Side-chain swaps in an antibody Fv directed at a putative DNA repair protein

The target is a putative DNA repair protein from Escherichia coli: MNRTEVHPREVIKRALYHNAAAVVLAHNHPSGEVTPSKADRLITERLVQALGLVDIRVPDHLIVGGSQVFSFAEHGLL

The starting Fv has a heavy chain (HC) and a light chain (LC), each numbered sequentially: VH: QVQLVQSGAEVKKPGASVKVSCKAFGYTFTDYTMHWVRQAPGQGLEWVGWINLLNGSTNYAQKFQGRVTMTRDTSISTAYMELSRLRSDDTAVYYCARDIAGPLRPTIWGQGTMVTVSS VL: DIQMTQSPSSVSASVGDRVTIACRASESIDDWLNWYQQRPGKAPQLLIYAADLLQSGVPSRFSGSGSGTDFTLTINSLQPEDFATYYCQQTLSSPYTFGGGTKLEIK

Modelled complex:
């Protein structure tokens, strides 16, 4: 996903449809810069909280930009 | 309520090791990253490292690399920090702190564990 | 390592004053900065995260501002319970270094 608004209910619906016990979040930055924005950090918190209510874990969130990848987990953010 | 309770004060000789525990209450232990921060008497705060409580991966400040080991036992909701080859400048209060996923912001802190290294 | 420099190292002020504490990073950290309050004998408590977001339960007299390398914590209408040491911390890259602290003494 680009830097557009993410809807937690849509993420939850897809995870439940596939009977997922865990999901890895991912999106791309068209600019190629992979450092999370403030908004990226806040939506990640919201998604983890929402998925946690239905017992779905989020082991990572990856931001992709060109050949670069930022992992929230590798930076202690998850 | 949500809290972190750490093990009691330790007195050690140089060259020994210490293992500090941090037990979590009132939340799902594995949903959060745990940080360790120390503070020498009369000094500022120093970040030691973090452990991902879900998968056990760690990241340590370079100055502690090779001497610190962070682990967890999810069955008893407890994180551990072990520091080996102690020297007098390791004397400090050691804190565990729970981070909230997403932004890096530790909102719940343990009470601290005083580790004294003296001859 | 990213070095964090706080100023002043200490300040004395009266109840009701406005106090400003500065924090400077040795390289750009965008908005990856936290502020903490530590009362004597207690663990630190988070006040501000992401440079300017107020942690839940923190009084609105506390505010943070800045981005890049220069950051400010402001306490409006200082109260007696604000006697403490204040630390900034960069949270962009490991090791997540703290500033040296600013001790606030209330007359």
């Amino acid at each position: 996903m680009n830097r557009t608004e993410v809807h937690p209910r849509e993420v939850i619906k897809r995870a439940l449809y596939h009977n997922a016990a865990a999901v890895v979040l991912a999106h791309n930055h068209p600019s190629g810069e992979v450092t999370p924005s403030k908004a990226d950090r806040l939506i990640t918190e919201r998604l983890v909280q929402a998925l946690g209510l239905v017992d779905i874990r989020v082991p990572d969130h990856l931001i992709v930009g060109g050949s670069q990848v930022f992992s929230f987990a590798e930076h202690g953010l998850l | 309520q949500v809290q972190l309770v750490q093990s009691g004060a330790e007195v050690k000789k140089p060259g020994a090791s210490v293992k500090v525990s941090c037990k979590a209450f009132g939340y799902t232990f594995t949903d959060y990253t745990m940080h360790w921060v120390r503070q020498a008497p009369g000094q500022g705060l120093e970040w030691v490292g973090w452990i991902n409580l879900l998968n056990g991966s760690t990241n340590y400040a370079q100055k502690f690399q090779g001497r610190v080991t962070m682990t967890r036992d999810t069955s008893i909701s407890t994180a551990y920090m072990e520091l080996s080859r102690l020297r007098s400048d390791d004397t400090a209060v050691y804190y565990c702190a729970r981070d909230i996923a997403g932004p890096l912001r530790p909102t719940i802190w343990g009470q601290g564990t005083m580790v004294t290294v003296s001859s | 390592d990213i070095q964090m420099t706080q100023s002043p190292s200490s300040v004395s002020a009266s109840v009701g004053d406005r106090v400003t504490i500065a924090c400077r990073a040795s390289e750009s950290i965008d908005d990856w900065l936290n502020w903490y309050q530590q009362r004597p004998g207690k663990a630190p408590q988070l006040l501000i995260y992401a440079a300017d977001l107020l942690q839940s339960g923190v009084p609105s007299r506390f505010s943070g501002s800045g981005s890049g390398t220069d950051f400010t914590l402001t306490i409006n209408s200082l109260q007696p319970e604000d006697f403490a040491t204040y630390y900034c911390q960069q949270t962009l890259s490991s090791p997540y270094t703290f500033g040296g602290g600013t001790k606030l003494e209330i007359k």

All structures and outcomes described here are computed predictions, untested by experiment.

The first step is HC Thr33Asn, replacing a threonine that rests on target Gly76 and hydrogen-bonds to the backbone of target Leu78. Should this swap be made, recognition of the target is predicted to continue essentially unaltered. The asparagine bonds to both backbones, but HC Leu104 loses contact with target Leu77, perhaps offsetting the gain. The starting design remains the parent, the best design so far, on which each step builds.

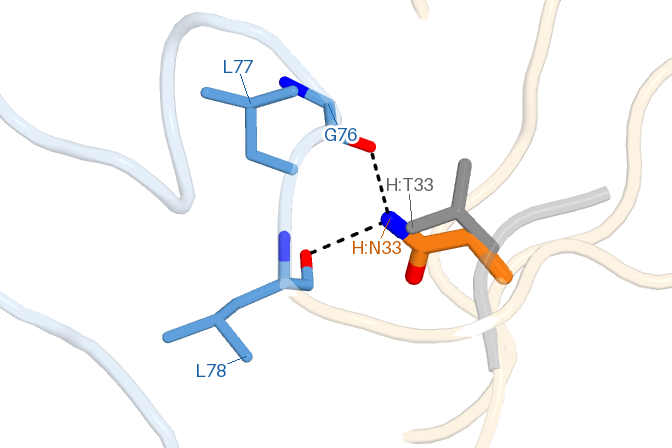
HC Thr33Asn beside target Gly76, Leu77 and Leu78, with the old side chain gray, the new one orange and target residues blue. The close-ups each come from a single predicted structure, whose polar contacts are dashed; the description keeps to bonds found in a majority of the models.

The next step combines HC Thr33Tyr, HC Leu54Asp, HC Gly102Trp and LC Asp31Tyr. On the target, the threonine meets Gly76 and Leu78, the leucine touches Pro59, the glycine shares a backbone hydrogen bond with Leu77, and the aspartate lies against Lys38 and pairs with Arg41. Following these swaps, predicted binding is greatly reduced. No reliable complex emerges, although crowding at the glycine site and loss of the salt bridge are plausible causes.

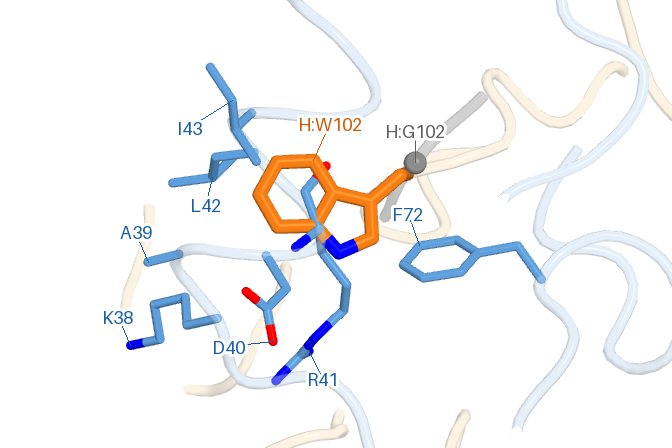
HC Gly102Trp laid onto the parent's pose, with target residues Lys38 to Ile43 and Phe72.

LC Asp30Arg reverses the charge of a residue with no steady target contact. What this swap does to modelled binding is weaken it. The variant cannot be placed with confidence, so contacts offer no explanation.

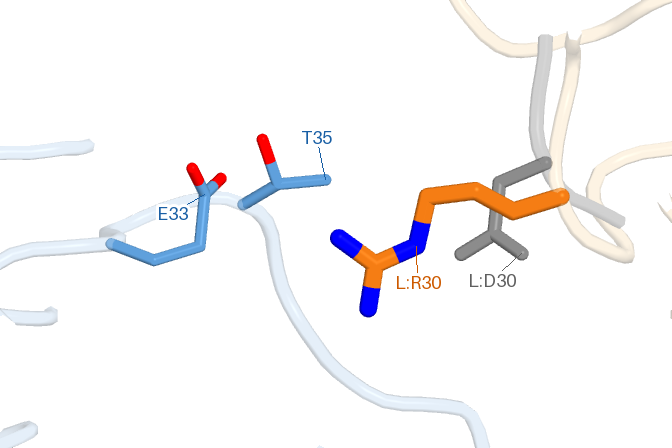
LC Asp30Arg with target Glu33 and Thr35.

HC Leu54Tyr and HC Leu104Ile replace leucines that touch target Pro59 and Leu77, respectively. The predicted grip of this variant on the target tightens, and it becomes the parent. The tyrosine lies against target Arg57, while the isoleucine only grazes the surface. HC Tyr32 gains contacts with target Val48 and Val58, whereas HC Ile100 leaves target Glu45 and HC Gly102 loses its backbone bond. An aromatic ring suits arginine's flat charged group, but neither swap can be credited separately.

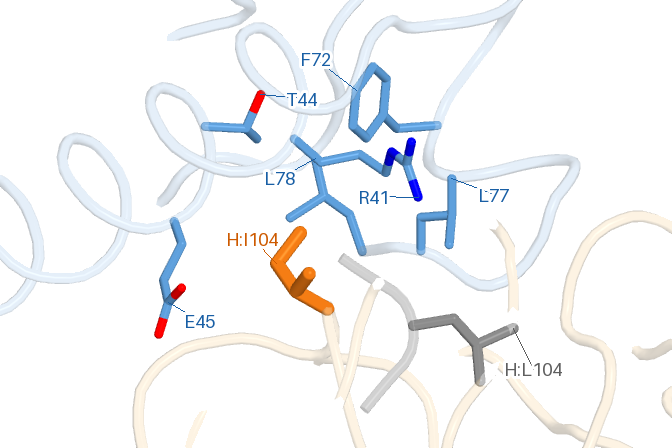
HC Leu104Ile near target Arg41, Glu45 and Leu77, with the old binder laid onto the new pose.

HC Pro103Phe alters the third heavy-chain loop (CDR-H3), where the proline now sits against target Leu77 and Leu78. Should it be made, recognition is expected to improve, so the swap is carried forward. The phenylalanine covers target Arg41 and Leu42. HC Ile100 and HC Gly102 recover their contacts, and HC Tyr32 gives up its new ones. The ring probably suits the nonpolar parts of these helical residues, and removing proline may also let the loop settle.

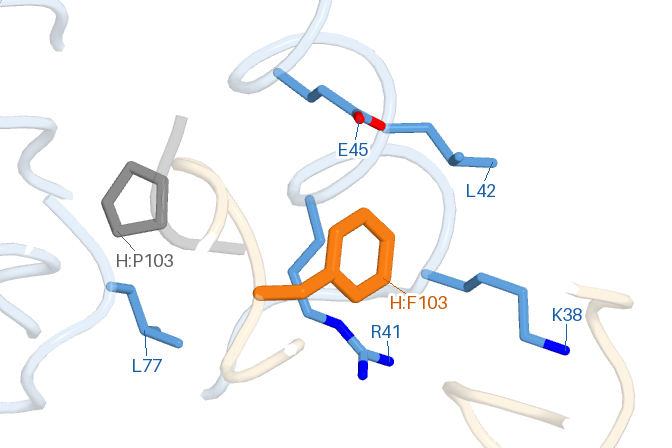
HC Pro103Phe near target Arg41, Leu42 and Leu77, with the old binder laid onto the new pose.

HC Asn55Thr changes a CDR-H2 residue that has no lasting contact with the target. Following the swap, computed binding is about the same, and the parent stays. The threonine finds no partner either, which probably explains the indifference.

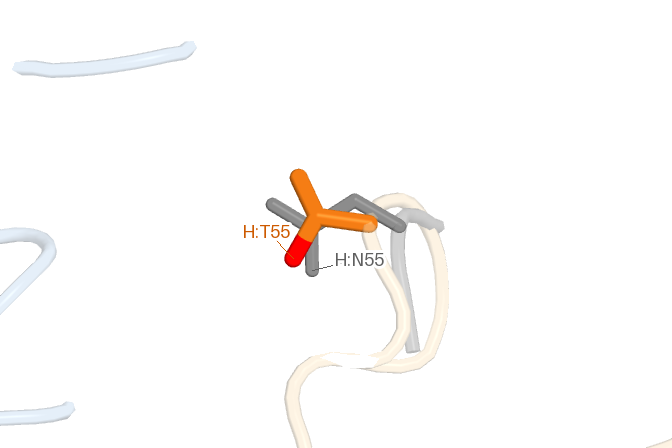
HC Asn55Thr, with no target residue close enough to be drawn.

HC Asp99His, HC Phe103Leu, HC Pro106Leu and LC Trp32Phe come together. The aspartate grazes target Gly76, the phenylalanine covers target Arg41 and Leu42, the proline has no steady partner, and the tryptophan spans target Thr35, Pro36, Arg41 and Leu77. What these swaps do to predicted binding is weaken it. The histidine bonds to the backbone of target Gly76, and HC Leu103 keeps the helix contacts and adds target Glu45, but LC Phe32 no longer reaches target Leu77. Shrinking two aromatic side chains may cost more than the new contacts return.

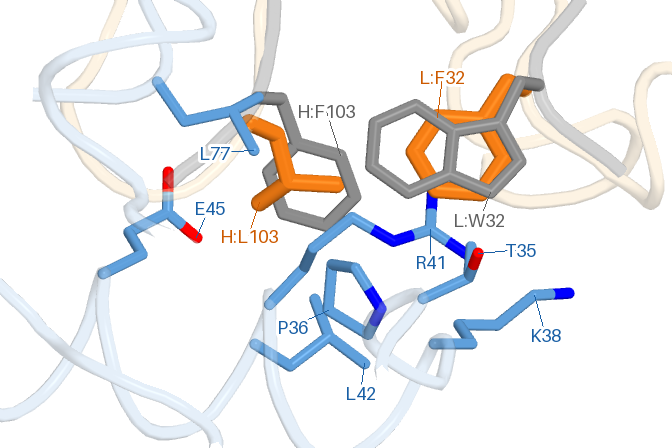
LC Trp32Phe and HC Phe103Leu with target Thr35, Pro36, Arg41, Leu42, Glu45 and Leu77.

Another step joins HC Thr33Val, HC Asp99Glu, HC Gly102Gln and HC Arg105Gln. In the parent, the threonine and aspartate skim the target's C-terminal loop, the glycine bonds to target Leu77, and the arginine forms a salt bridge with target Glu45. The modelled grip of this variant loosens sharply. HC Gln102 presses against target Thr44, Glu45, Val48 and Leu78, but the backbone bond and salt bridge vanish, as do the contacts of HC Ile100 and HC Ala101. The added packing apparently cannot replace these anchors.

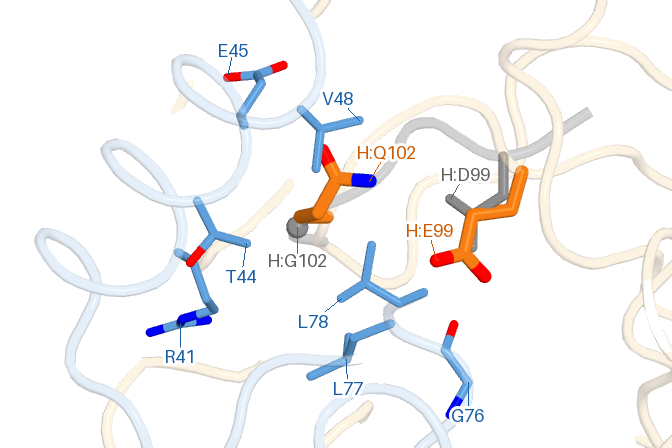
HC Gly102Gln and HC Asp99Glu with target Thr44, Glu45, Val48 and Gly76 to Leu78.

HC Phe103Lys and HC Arg105Asp replace the ring on target Arg41 and Leu42 and the partner of target Glu45. Should both be made, recognition is predicted to deteriorate severely. The lysine takes over the salt bridge to target Glu45 but abandons the ring's contacts, and the aspartate only brushes target Gln49. HC Asn52, HC Ile100 and HC Ala101 also lose contacts. Lost nonpolar packing and an acid placed near the target's glutamate may both contribute.

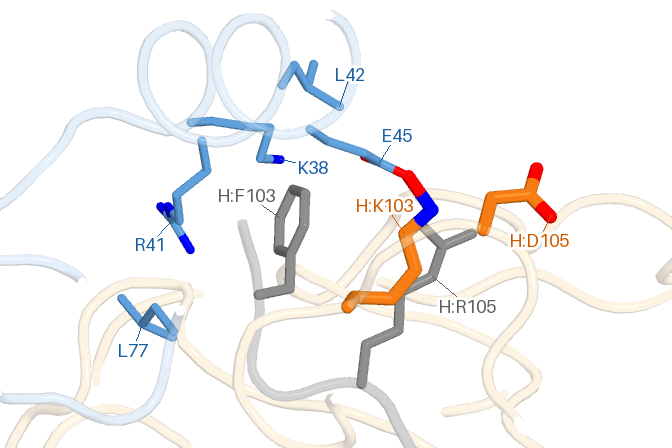
HC Phe103Lys and HC Arg105Asp with target Arg41, Leu42 and Glu45.

LC Asp30Tyr revisits the aspartate that lacks a steady partner. Following this swap, predicted binding is practically unaltered, and the parent is retained. The tyrosine reaches target Thr35, but leaning on this small loop residue seems to add little.

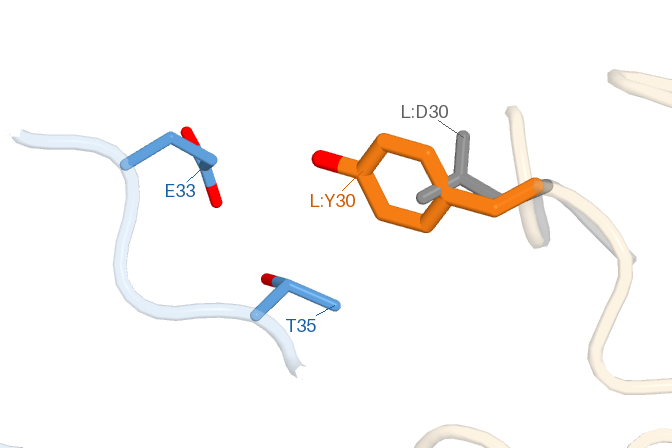
LC Asp30Tyr with target Glu33 and Thr35.

HC Ala101Arg, HC Gly102Tyr, HC Phe103Asp and LC Asp52Gln are made at once. On the target, the alanine touches Val48, the glycine bonds to Leu77, the phenylalanine covers Arg41 and Leu42, and the aspartate pairs with Lys38. What the set does to computed binding is weaken it greatly. The variant's placement is uncertain, but two bulky residues at small sites, with a ring and a charge removed, could well disrupt the fit.

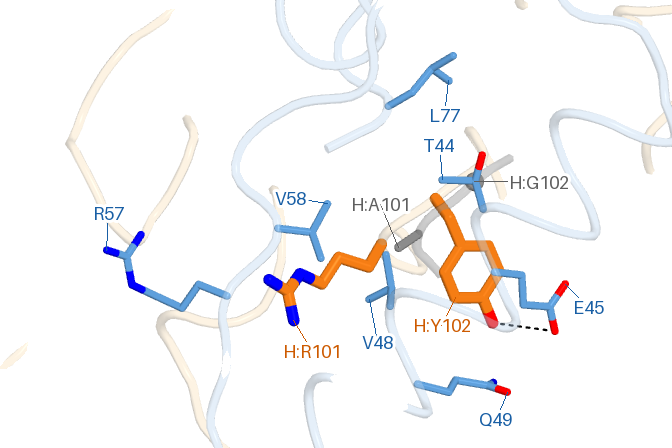
HC Gly102Tyr and HC Ala101Arg with target Glu45, Val48, Arg57 and Leu77.

The next swaps are HC Trp50Ala, HC Tyr54Gln, HC Ala101Asn and LC Asp31Glu. The old heavy-chain residues contact target Gly76, Arg57 and Val48, respectively, and the aspartate forms salt bridges with target Lys38 and Arg41. The variant's grip is predicted to loosen markedly. No trustworthy arrangement is found. Removing two aromatic surfaces is a possible cause, though it cannot be separated from the other swaps.

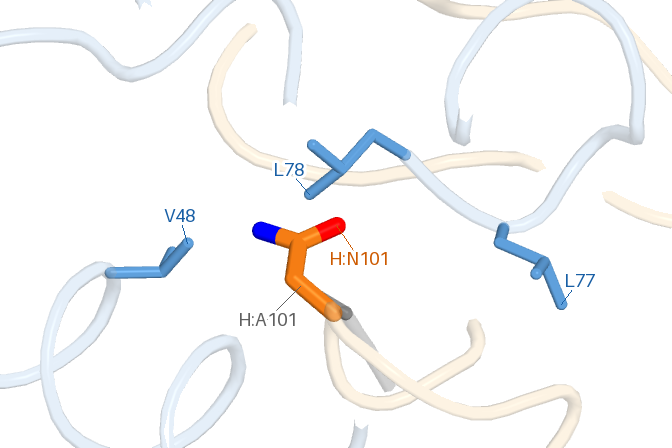
HC Ala101Asn with target Val48, Leu77 and Leu78.

HC Thr33Asn, HC Asp99Ser, HC Pro106Phe and LC Asp30Arg are then combined. The threonine skims target Gly76 and Leu78, HC Asp99 grazes target Gly76, and the other two lack steady contacts. Should these swaps be made, recognition is expected to improve, and all four pass into the parent. HC Asn33 bonds to the backbones of target Gly76 and Leu78, while HC Asn52 loses its bond to the latter. LC Arg30 pairs with target Glu33 and rests on target Thr35, but neither HC Ser99 nor HC Phe106 engages the target. Alone in the starting design, the asparagine is neutral and the arginine unfavorable, so the gain may depend on the accompanying swaps or the altered parent.

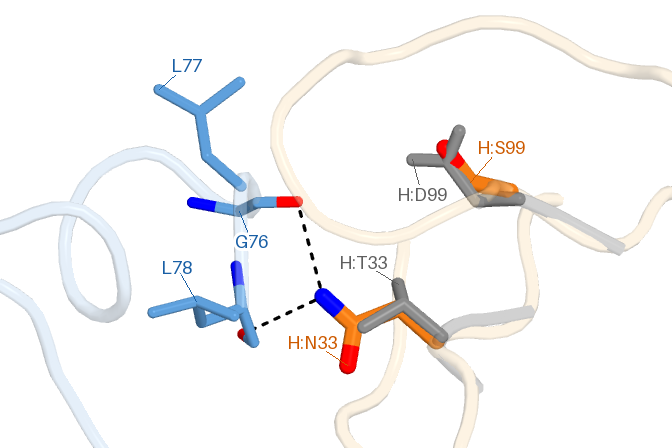
HC Thr33Asn and HC Asp99Ser with target Gly76, Leu77 and Leu78.

HC Ser99Asp, HC Ile100Val, HC Phe106Leu and LC Arg30Ser follow. Of the old residues, only the isoleucine, on target Glu45, and the arginine, on target Glu33 and Thr35, make steady contact. Following these swaps, modelled binding is little changed, and the parent stands. The valine still meets target Glu45 and the aspartate grazes target Gly76, while the serine has no partner. The salt bridge to target Glu33 therefore appears dispensable.

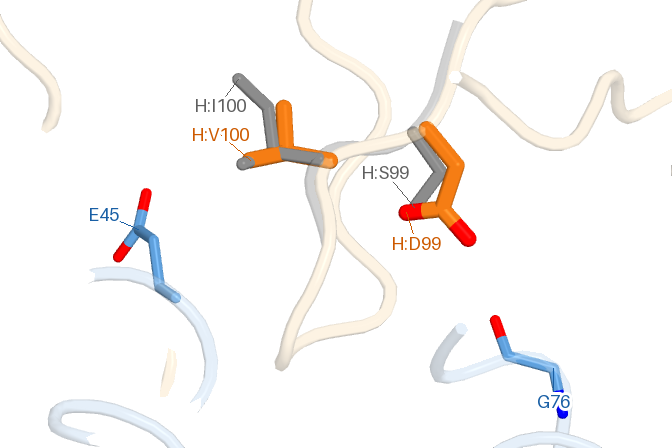
HC Ile100Val and HC Ser99Asp with target Glu45 and Gly76.

LC Gln55Glu adds a charge at a position without stable target contact. What it does to predicted binding is leave it much as it is, and the swap is not kept. The glutamate also stays unengaged, presumably too far away for its charge to matter.

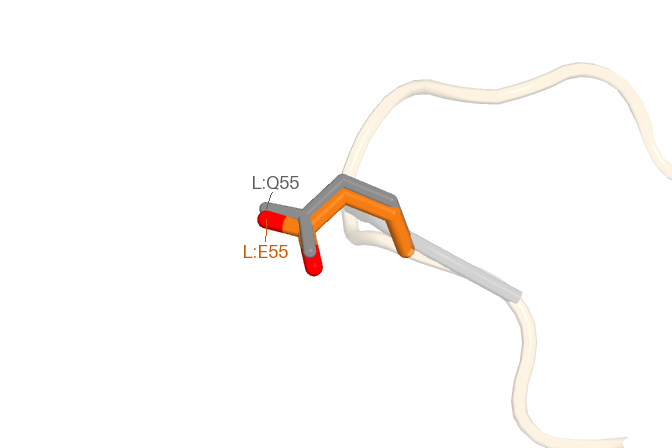
LC Gln55Glu, with no target residue near enough to be drawn.

HC Gly102Ile and HC Phe103Arg replace the glycine bonded to target Leu77 and the ring on target Arg41 and Leu42. The computed grip of this variant loosens drastically. No dependable complex is available to inspect, but a branched side chain could obstruct the backbone's approach, and the new arginine could be repelled by target Arg41.

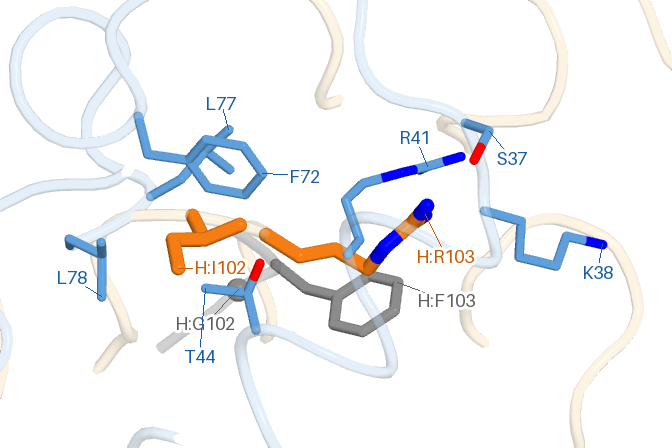
HC Gly102Ile and HC Phe103Arg laid onto the parent's pose, near target Lys38, Arg41, Phe72 and Leu77.

HC Ile100Val, now made alone, shortens the side chain lying on target Glu45. Should it be made, recognition is predicted to continue about as before, and the parent keeps its isoleucine. The valine only brushes target Glu45 and Leu77, suggesting that the extra carbon contributes little.

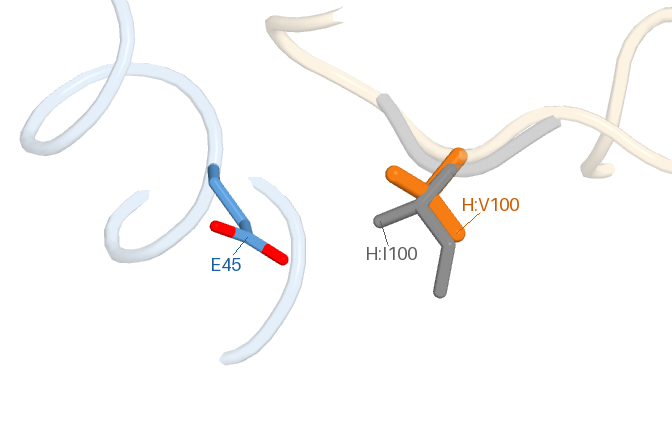
HC Ile100Val with target Glu45.

LC Leu92Phe enlarges a residue that scarcely reaches target Thr35. The variant's predicted grip neither tightens nor loosens appreciably, and the swap is set aside. The ring makes the same glancing contact, so its added bulk probably goes unused.

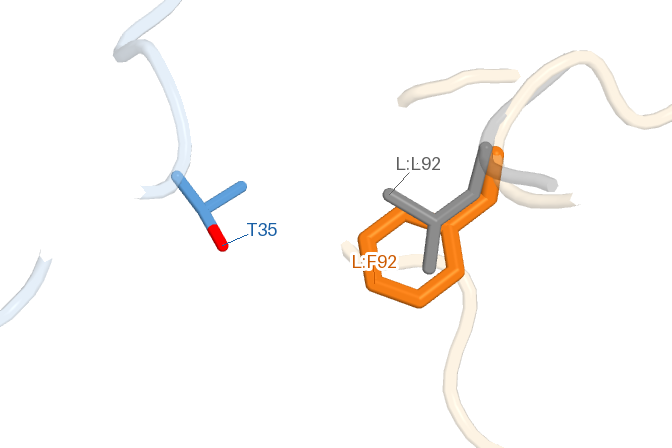
LC Leu92Phe with target Thr35.

The best design overall is predicted to bind far better than the starting Fv. It carries Thr33Asn, Leu54Tyr, Asp99Ser, Pro103Phe, Leu104Ile and Pro106Phe in the HC and Asp30Arg in the LC, and its interface is modelled with confidence.

Its sequence is: VH: QVQLVQSGAEVKKPGASVKVSCKAFGYTFTDYNMHWVRQAPGQGLEWVGWINLYNGSTNYAQKFQGRVTMTRDTSISTAYMELSRLRSDDTAVYYCARSIAGFIRFTIWGQGTMVTVSS VL: DIQMTQSPSSVSASVGDRVTIACRASESIRDWLNWYQQRPGKAPQLLIYAADLLQSGVPSRFSGSGSGTDFTLTINSLQPEDFATYYCQQTLSSPYTFGGGTKLEIK

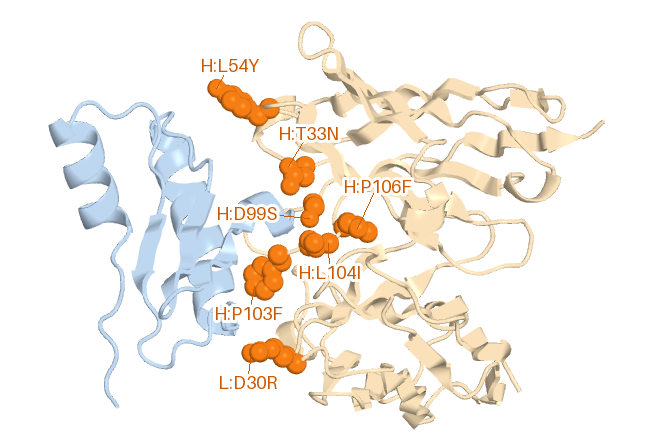
The whole final complex, with the target pale blue, the binder pale orange and side chains that differ from the start as orange spheres.

The predictions favor a binder whose CDR-H3 bridges the target helix around Arg41 to Val48 and the target's C-terminal loop. The clearest preference is for HC Phe103 against target Arg41 and Leu42, the only gain traced to a single swap. Around it, the favored design keeps a small HC Ala101 on target Val48, HC Gly102 bonded to the backbone of target Leu77, aliphatic side chains at HC 100 and HC 104, and a positive HC Arg105 opposite target Glu45. HC Asn33 and LC Tyr96 hydrogen-bond to the target's C-terminal backbone. The aromatic HC Trp50, HC Tyr54 and LC Trp32 cover target Gly76, Arg57 and the patch around Pro36, respectively, while the acidic LC Asp31 and LC Asp52 meet the basic patch of target Lys38 and Arg41.

The predictions disfavor bulk at HC 101 or HC 102, charge at HC 103, loss of HC Arg105, smaller residues at the aromatic sites and replacement of those two light-chain acids, although each of these warnings rests on combined swaps. They tolerate valine at HC 100 and the swaps tried at HC 55, LC 55 and LC 92, without rewarding them.